The target is SixA, a putative phosphohistidine phosphatase from Nakamurella.

Target sequence: MAEPTAPSDRSDPAGARTLVLMRHAAAGSAVRDHDRPLTPDGVRAATAAGQWLRGHLPAVDVVVCSTAARTRQTLAATGISAQVRYRDELYGGGVDEILAEVAAVPADASTVLVVGHAPTIPATGWELVRQSLLNRDADPSSGAGDELRHFAAGTFAVLSTTGAWADLAQAGAELQLVQHPVA

Starting minibinder sequence: MRFERITREEYEERRERLGAEEVYELLLRKAYEKTGISEKSIRKQFRDFEQRYGSGETAISEFFSYMLFDY

Predicted complex (target, then binder):
Amino acid sequence: MAEPTAPSDRSDPAGARTLVLMRHAAAGSAVRDHDRPLTPDGVRAATAAGQWLRGHLPAVDVVVCSTAARTRQTLAATGISAQVRYRDELYGGGVDEILAEVAAVPADASTVLVVGHAPTIPATGWELVRQSLLNRDADPSSGAGDELRHFAAGTFAVLSTTGAWADLAQAGAELQLVQHPVA
Amino acid sequence: MRFERITREEYEERRERLGAEEVYELLLRKAYEKTGISEKSIRKQFRDFEQRYGSGETAISEFFSYMLFDY
């Protein structure tokens, strides 16, 4: 039997896609909300989140990041190096705006990271899970998305989908895990 | 109509006299002042929140806790 190769090798199925939905890490205060910076604990949590993401998932191809200082600093602390799209629509927009931004990423992206705010980030995750359940005629009140309810600063959810990014809202996604920040 | 400056006690009393809809509109304006996010956008975010987490006065309180204190 041949020895296994590195995890990101040809074992990745064609068309499989990973979506990571992340709330910015713990933030302090500022005169303007948009300018609030991460706390030192927030930086440490985002650094740990980045180590986890880089160690357990295929490389992130595209990031969609809110324009707020705390979301930019969260992304920077993760150490993830990818094409970044900074979008005001993630600062002020709702679920539809996040889904539209993800739908617009390059079709060949396999792993997309979104860095945004609560409650919209976990609400987007919940919507994708709900849609996936509906597509399978499963009960959307079954509790499948309950882990998305408590989405503290620095939390991220990993979801998988088999359709094109353009079809994400209609295809839905399956929740693989929710990772809470390391204190 | 006149501008009035009100004390904290008058604000809380006024809030108790106002209906839930008027409390919502007051909190929405405060969220706009805090974040710069337009009231139209905040209403849309709140609708998204209600569809997924429940409605009523609890939803108003929970959502605006995010917008005012923990966004």
């Amino acid at each position: 039997m041949a020895e296994p190769t590195a995890p990101s090798d040809r074992s990745d199925p064609a068309g499989a896609r990973t979506l990571v939905l992340m709330r910015h890490a713990a933030a302090g205060s500022a005169v303007r909300d948009h300018d609030r910076p991460l706390t030192p604990d927030g930086v440490r949590a985002a650094t740990a989140a980045g180590q986890w993401l880089r160690g357990h998932l295929p490389a992130v191809d595209v990031v969609v990041c809110s324009t707020a200082a705390r979301t930019r600093q969260t992304l920077a602390a993760t150490g993830i190096s990818a094409q970044v799209r900074y979008r005001d629509e993630l600062y002020g927009g709702g679920v539809d705006e996040i889904l539209a931004e993800v739908a617009a990423v390059p079709a060949d992206a396999s792993t997309v990271l979104v860095v945004g705010h609560a409650p919209t980030i976990p609400a987007t995750g919940w919507e994708l899970v709900r849609q996936s359940l509906l597509n399978r005629d499963a009960d959307p009140s079954s509790g499948a998305g309950d882990e998305l309810r408590h989405f503290a600063a620095g939390t991220f959810a990993v979801l998988s989908t088999t359709g094109a990014w353009a079809d994400l809202a209609q295809a839905g996604a399956e929740l693989q895990l929710v990772q809470h920040p390391v204190a | 109509m006149r501008f009035e400056r009100i004390t904290r006690e008058e604000y809380e009393e006024r809030r108790e006299r106002l209906g839930a809809e008027e409390v919502y509109e007051l909190l929405l304006r405060k969220a706009y002042e805090k974040t710069g996010i337009s009231e139209k956008s905040i209403r849309k975010q709140f609708r998204d929140f209600e569809q997924r987490y429940g409605s009523g006065e609890t939803a108003i309180s929970e959502f605006f806790s995010y917008m005012l204190f923990d966004y």

All structures and binding changes described here are computed predictions, not laboratory measurements.

## Design 1: position 63

Introduced into the binder, phenylalanine 63 to alanine gives a predicted affinity far below that of the starting design, which is the running best. Phe63, in the binder's fourth helix, packs against the target's Pro119, whereas the variant has no reliable bound pose. A methyl group probably cannot cover the proline as the aromatic ring does.

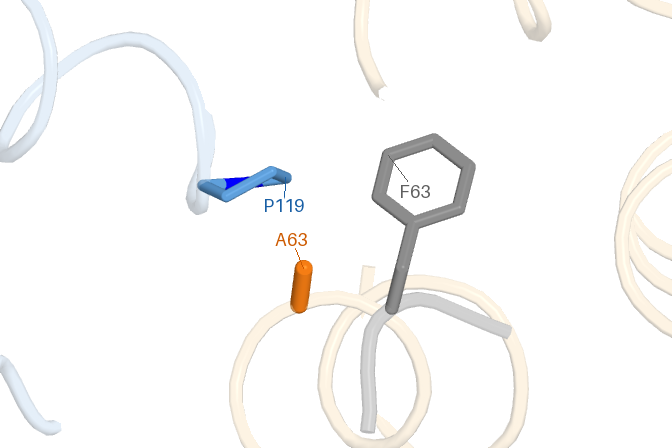
Phenylalanine 63 to alanine beside the target's Pro119, with the old side chain gray, the new one orange and the target blue. Each close-up shows one of several predicted models, with close polar atoms joined by dashes; the text counts only contacts that most of the models share.

## Design 2: position 71

For the tyrosine 71 to valine variant, predicted affinity falls steeply relative to the running best. Tyr71, the binder's last residue, packs against the target's Tyr91, His117 and Ala118. Its side chain hydrogen-bonds to the backbone of Tyr91, and its own backbone to His24 and Arg70. The valine variant cannot be placed with confidence, plausibly because it lacks both the ring and the hydroxyl.

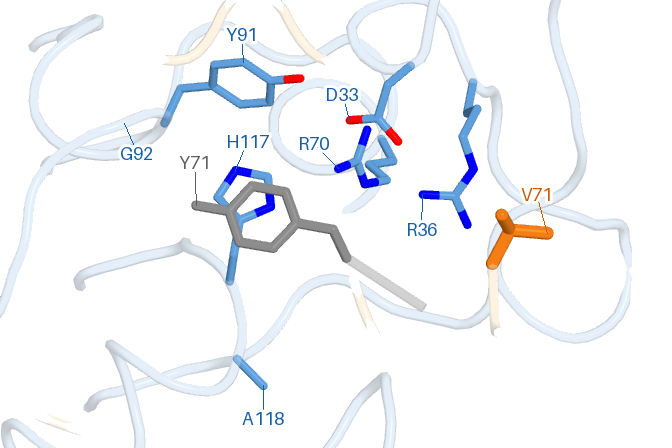
Tyrosine 71 to valine, overlaid on the earlier pose, with target Tyr91, His117 and Ala118.

## Design 3: positions 52, 59 and 70

If arginine 52 to alanine, alanine 59 to proline and aspartate 70 to glutamate are engineered into the binder, the target is expected to find it a looser partner. Arg52, in the third helix, lies against the target's Val95, Ala123, Trp126 and Glu127, with a salt bridge to Glu127 and a hydrogen bond to the Ala123 backbone. Ala52 keeps only the packing on Ala123 and Trp126, and its backbone bonds to Trp126.

Glu70 preserves the aspartate's contacts with target Arg23, and position 59 makes no lasting contact either way. The binder's Lys34 gains a salt bridge to target Asp33 but nears the like-charged Arg36. Lost bulk at 52 or a proline straining the fourth helix could be responsible.

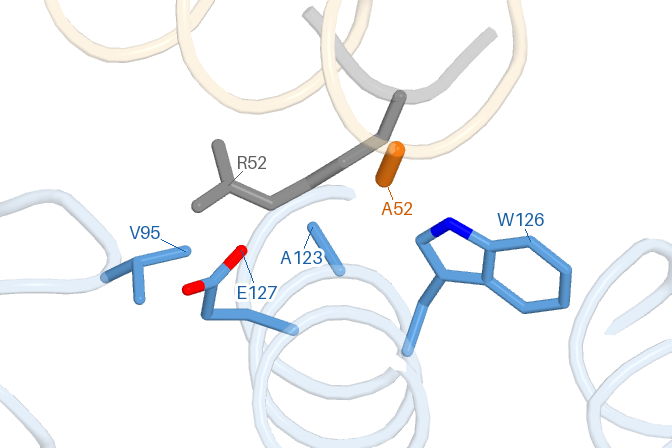
Arginine 52 to alanine with target Val95, Ala123, Trp126 and Glu127.

## Design 4: position 48

Flag on aspartate 48 to leucine: a large predicted affinity loss. From the third helix, Asp48 packs on the target's Val95 and hydrogen-bonds to its backbone. Leucine keeps only the packing, and the binder shifts. Its Gln45 loses hydrogen bonds to target Gly92 and Gly93, and its Ile37 leaves Tyr91, while its Arg52, Tyr53 and Tyr66 find new backbone partners on the target. The aspartate's hydrogen bond seems to hold the helix in register.

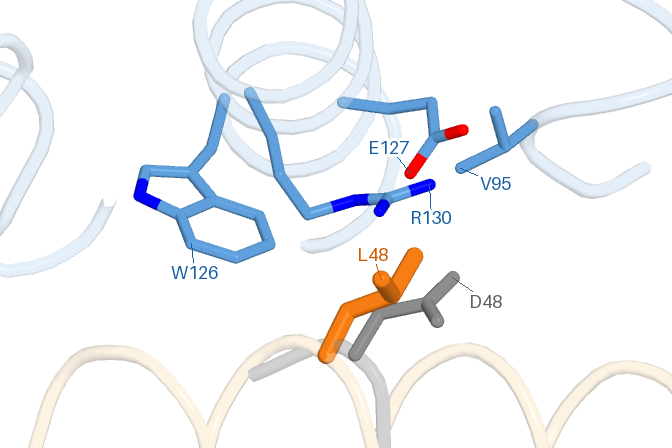
Aspartate 48 to leucine near target Val95, Trp126, Glu127 and Arg130, with the old binder overlaid on the new pose.

## Design 5: positions 35, 53 and 70

Computationally, the binder carrying threonine 35 to serine, tyrosine 53 to aspartate and aspartate 70 to serine binds far less favorably than the running best. No dependable pose emerges. Originally, Thr35 bonds through its backbone to the target's Tyr91, Tyr53 packs on Ala123 and Arg149 and bonds to the Ala123 backbone, and Asp70 pairs with Arg23. Losing a ring and a salt bridge together may be too much, though the effects cannot be separated.

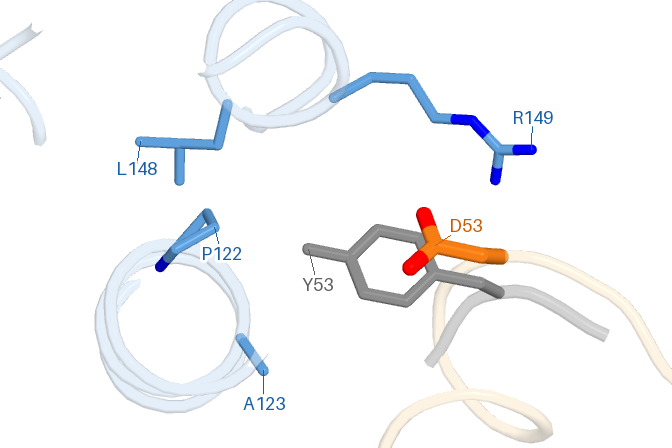
Tyrosine 53 to aspartate, overlaid on the earlier pose, with target Pro122, Ala123, Leu148 and Arg149.

## Design 6: position 70

The model says aspartate 70 to alanine weakens the interface. This residue in the binder's tail keeps its backbone hydrogen bond to the target's Arg23 but loses the salt bridge. The charge pair therefore appears helpful, although the binder still docks without it.

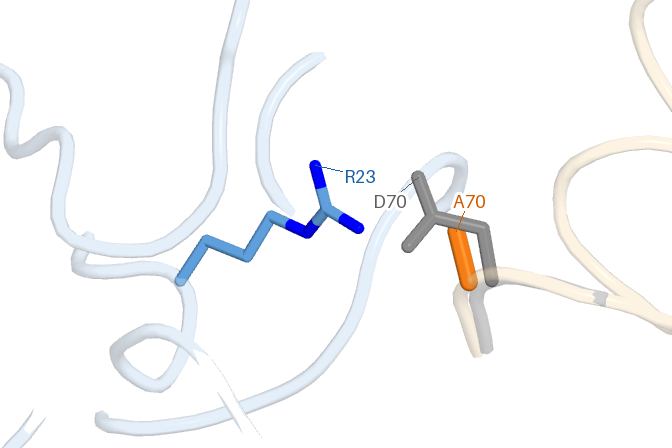
Aspartate 70 to alanine beside target Arg23.

## Design 7: positions 45, 53 and 63

Introduced together, glutamine 45 to glutamate, tyrosine 53 to phenylalanine and phenylalanine 63 to methionine severely compromise predicted affinity. The binding mode becomes uncertain. In the running best, Gln45 hydrogen-bonds to the target's Thr120 and the backbone of Gly92 and Gly93. Glutamate cannot donate such bonds and brings a charge to a close-fitting spot. The other edits remove the hydroxyl near target Ala123 and the ring on Pro119, so any of them may contribute.

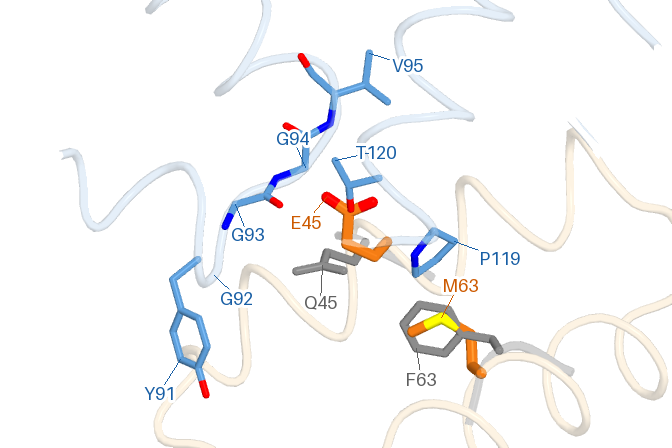
Glutamine 45 to glutamate and phenylalanine 63 to methionine, overlaid on the earlier pose, with target Gly92, Gly93, Pro119 and Thr120.

## Design 8: position 66

For the tyrosine 66 to phenylalanine variant, computed affinity drops sharply relative to the running best. Both rings pack from the fourth helix onto the target's Ala118 and Pro119. The salt bridge between binder Glu62 and target Arg149 disappears, but the contacts do not really explain so large a drop.

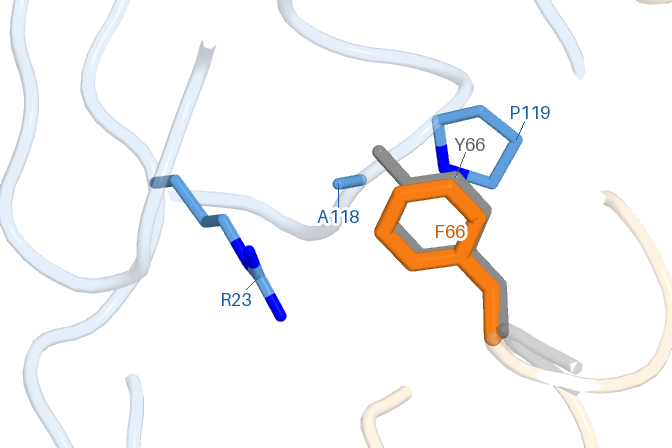
Tyrosine 66 to phenylalanine with target Arg23, Ala118 and Pro119.

## Design 9: positions 45, 49 and 71

With glutamine 45 to arginine, phenylalanine 49 to leucine and tyrosine 71 to histidine, the binder is predicted to be a much looser partner. It finds no convincing placement. Arginine may be too long for the glutamine's niche by the target's Gly92 and Gly93, leucine replaces a ring that rests on Pro119, and histidine has less reach toward the Tyr91 backbone. No one edit can be singled out.

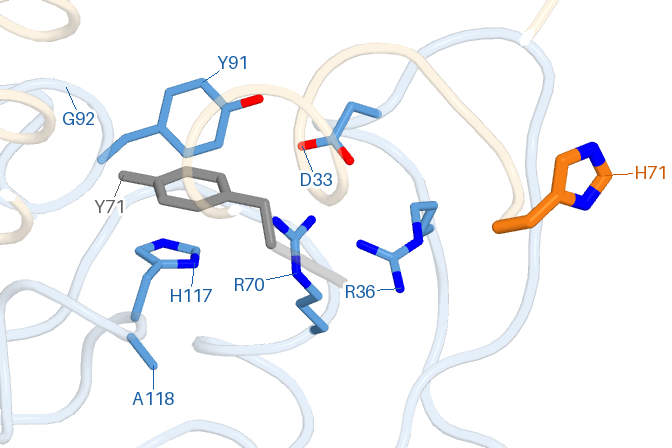
Tyrosine 71 to histidine, overlaid on the earlier pose, with target Tyr91, His117 and Ala118.

## Design 10: position 35

Flag on threonine 35 to aspartate: a major loss of predicted affinity. Thr35, in the second helix, bonds to the target's Tyr91 through its backbone, which aspartate could also do, yet the variant has no trustworthy pose. The contacts leave this unexplained, though a negative charge near target Asp33 may be unwelcome.

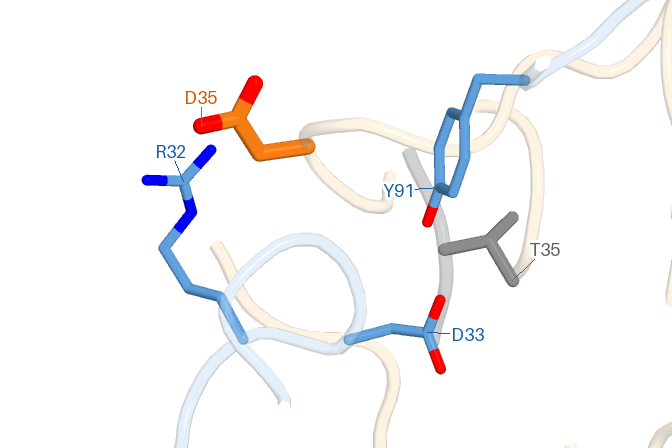
Threonine 35 to aspartate, overlaid on the earlier pose, with target Arg32, Asp33 and Tyr91.

## Design 11: position 71

Computationally, the binder carrying tyrosine 71 to phenylalanine binds less favorably than the running best. The ring still packs on the target's Tyr91 and His117, and the residue's backbone bonds to Arg36 as well as His24 and Arg70. Gone are the hydrogen bond to the Tyr91 backbone and the packing on Ala118. The loss is milder than with valine, suggesting that the ring secures the pose and the hydroxyl adds to it.

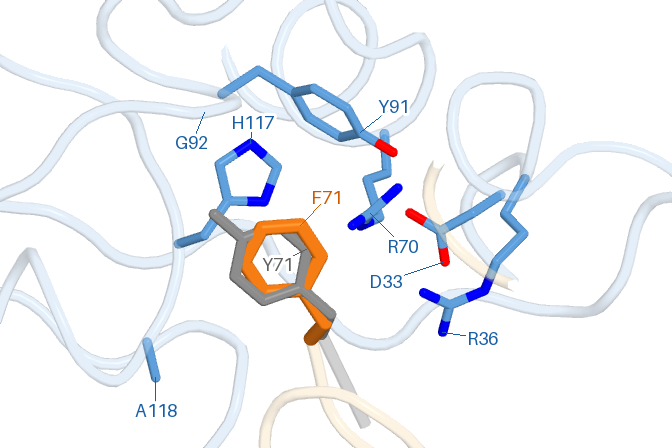
Tyrosine 71 to phenylalanine with target Arg36, Arg70, Tyr91, His117 and Ala118.

## Design 12: positions 35, 66 and 71

The model says threonine 35 to histidine, tyrosine 66 to tryptophan and tyrosine 71 to valine greatly weaken the interface. The complex cannot be modelled reliably. Valine 71 has this effect alone, so little can be learned about the larger side chains at 35, by the target's Tyr91, and at 66, by Ala118 and Pro119.

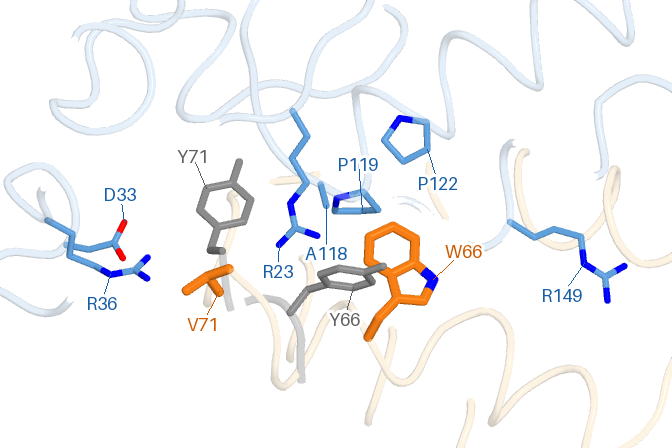
Tyrosine 71 to valine and tyrosine 66 to tryptophan with target Arg23, Arg36, Ala118 and Pro119.

## Design 13: positions 37, 63 and 66

Introduced into the binder, isoleucine 37 to valine, phenylalanine 63 to leucine and tyrosine 66 to phenylalanine give a much poorer predicted affinity. The pose is left undetermined. Valine shortens a loop residue that packs on the target's Tyr91 and Gly92, and leucine removes a ring from Pro119. Phenylalanine 66 is already costly alone, so the role of these smaller side chains is unclear.

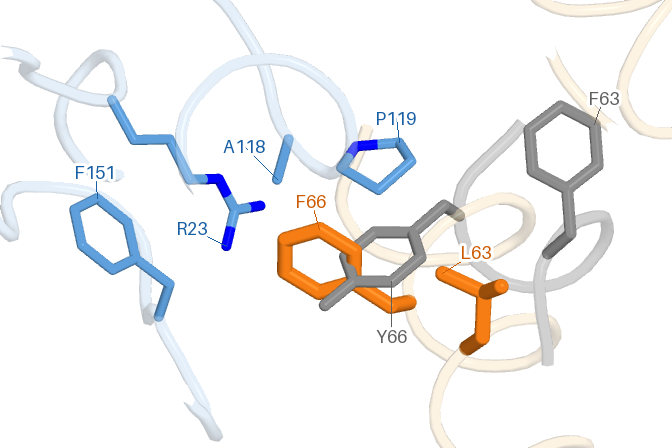
Tyrosine 66 to phenylalanine and phenylalanine 63 to leucine with target Arg23, Ala118, Pro119 and Phe151.

## Design 14: position 49

For the phenylalanine 49 to tryptophan variant, predicted affinity falls well below the running best. Either ring packs from the third helix onto the target's Pro119, so the contacts give no clear cause. The larger indole may fit poorly where the binder's Phe63 and Tyr66 also meet the proline.

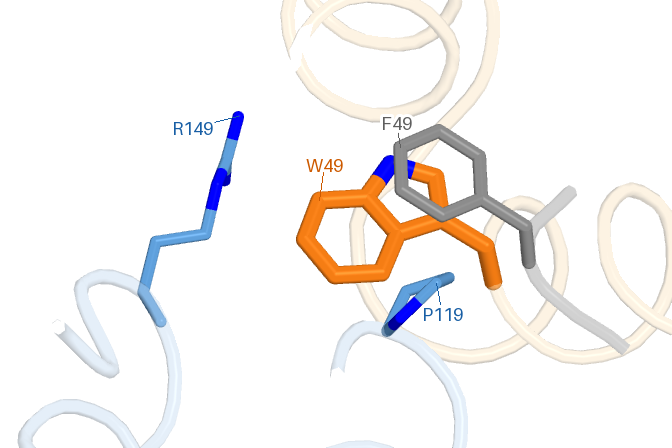
Phenylalanine 49 to tryptophan with target Pro119 and Arg149.

## Design 15: position 71

If tyrosine 71 to glutamine is engineered into the binder, the target is expected to find it a far looser partner. No well-defined pose remains. Glutamine can hydrogen-bond but offers no ring to the target's Tyr91 and His117, which suggests that polarity alone is not enough here.

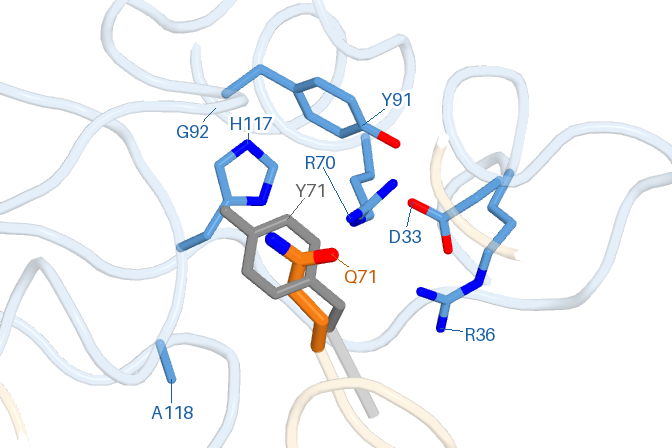
Tyrosine 71 to glutamine with target Tyr91, His117 and Ala118.

## Design 16: positions 44, 53 and 71

Flag on lysine 44 to histidine, tyrosine 53 to phenylalanine and tyrosine 71 to glutamate: a steep predicted affinity loss. The model cannot settle on a complex. Histidine, shorter and mostly neutral, is a poor substitute in the salt bridge from Lys44 to the target's Glu97, and position 53 loses its hydroxyl. Given the valine and glutamine results, removing the ring at 71 could suffice.

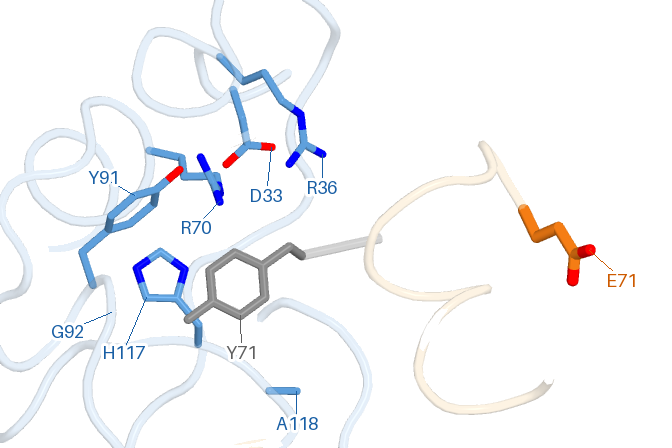
Tyrosine 71 to glutamate, overlaid on the earlier pose, with target Arg36, Arg70, Tyr91 and His117.

## Design 17: position 52

Computationally, the binder carrying arginine 52 to phenylalanine binds more favorably than the running best. Phe52 gives up the arginine's contacts with the target's Val95 and Glu127 and its hydrogen bond to Ala123. It still packs on Ala123 and Trp126, and now reaches Pro122, Leu148 and Arg149. Binder Glu62 also loses its salt bridge to Arg149.

Alongside the design containing alanine 52, this suggests that the largely nonpolar patch rewards broad coverage more than charge. The edit is kept, and this design becomes the running best.

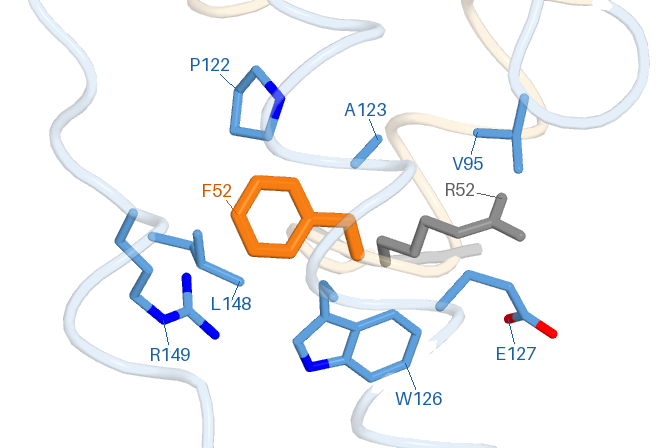
Arginine 52 to phenylalanine with target Pro122, Ala123, Trp126, Glu127, Leu148 and Arg149.

## Design 18: positions 51, 53 and 66

The model says glutamine 51 to lysine, tyrosine 53 to tryptophan and tyrosine 66 to isoleucine strengthen the interface relative to the Phe52 design. Gln51 only grazes the target's Trp126, whereas Lys51 forms a salt bridge with Glu127 and packs on Arg130 despite their like charges. Tyr53 has little contact with target Arg149 in the running best, but Trp53 packs on Pro122, Ala123, Trp126 and Arg149 and hydrogen-bonds to the Arg149 backbone.

The binder's Phe52 trades target Pro122, Leu148 and Arg149 for Glu127 and Arg130, while its Ile66 retains the packing on Ala118 and Pro119. Neighboring rings sharing the patch, with a charge pair at its edge, could explain the gain, but no edit is tested alone. All three are carried forward.

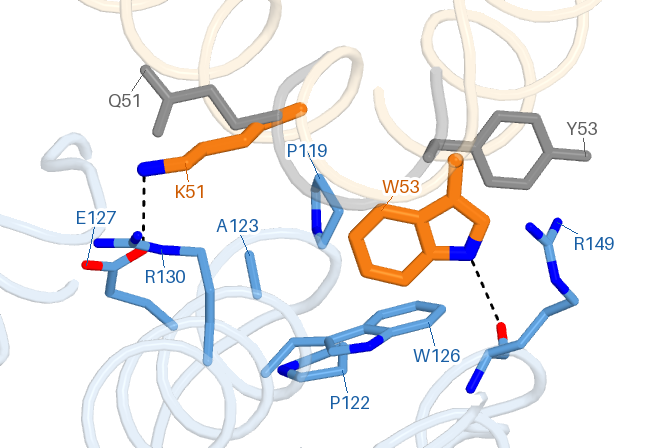
Tyrosine 53 to tryptophan and glutamine 51 to lysine with target Pro122, Ala123, Trp126, Glu127, Arg130 and Arg149.

## The overall best design

Design 18 is the best, with a confidently modelled interface and a predicted affinity far above that of the start. It carries Lys51, Phe52, Trp53 and Ile66.

Final sequence: MRFERITREEYEERRERLGAEEVYELLLRKAYEKTGISEKSIRKQFRDFEKFWGSGETAISEFFSIMLFDY

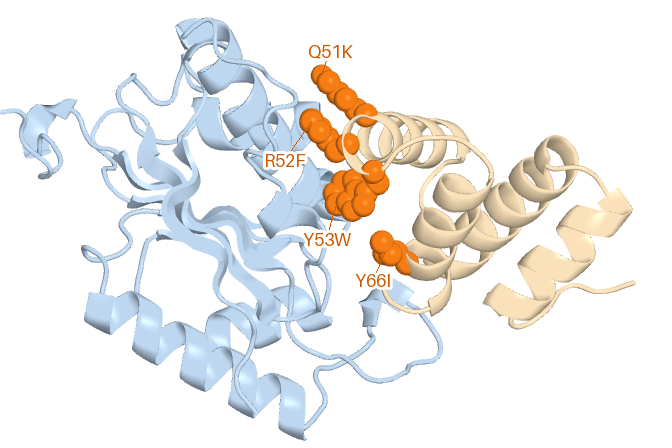
The final complex, with the target pale blue, the binder pale orange and the side chains that differ from the start as orange spheres.

## What the target wants

The predictions favor large aromatic side chains at binder positions 52 and 53, covering the target's helical surface around Ala123 and Trp126. Lysine at 51 suits the neighboring Glu127, though its separate contribution is unknown.

Around target Pro119, they favor phenylalanine at binder positions 49 and 63. Tryptophan at 49 and alanine at 63 are best avoided. Position 66 accepts tyrosine or, in the final combination, isoleucine, while phenylalanine fares badly for unclear reasons.

At the binder's tail, tyrosine is preferred at 71, with its ring against target Tyr91 and His117 and its hydroxyl bonded to the Tyr91 backbone. Phenylalanine costs some predicted affinity, and non-aromatic replacements cost far more. Aspartate beats alanine at 70, although in the final model it meets target Arg23 only through its backbone.

Along the target's stretch from Tyr91 to Glu97, the predictions favor keeping the binder's Asp48 for its hydrogen bond to the Val95 backbone, and avoiding leucine there or aspartate at 35. The binder's Ile37, Lys44 and Gln45 complete this side of the interface and look worth retaining, though they are changed only alongside other edits.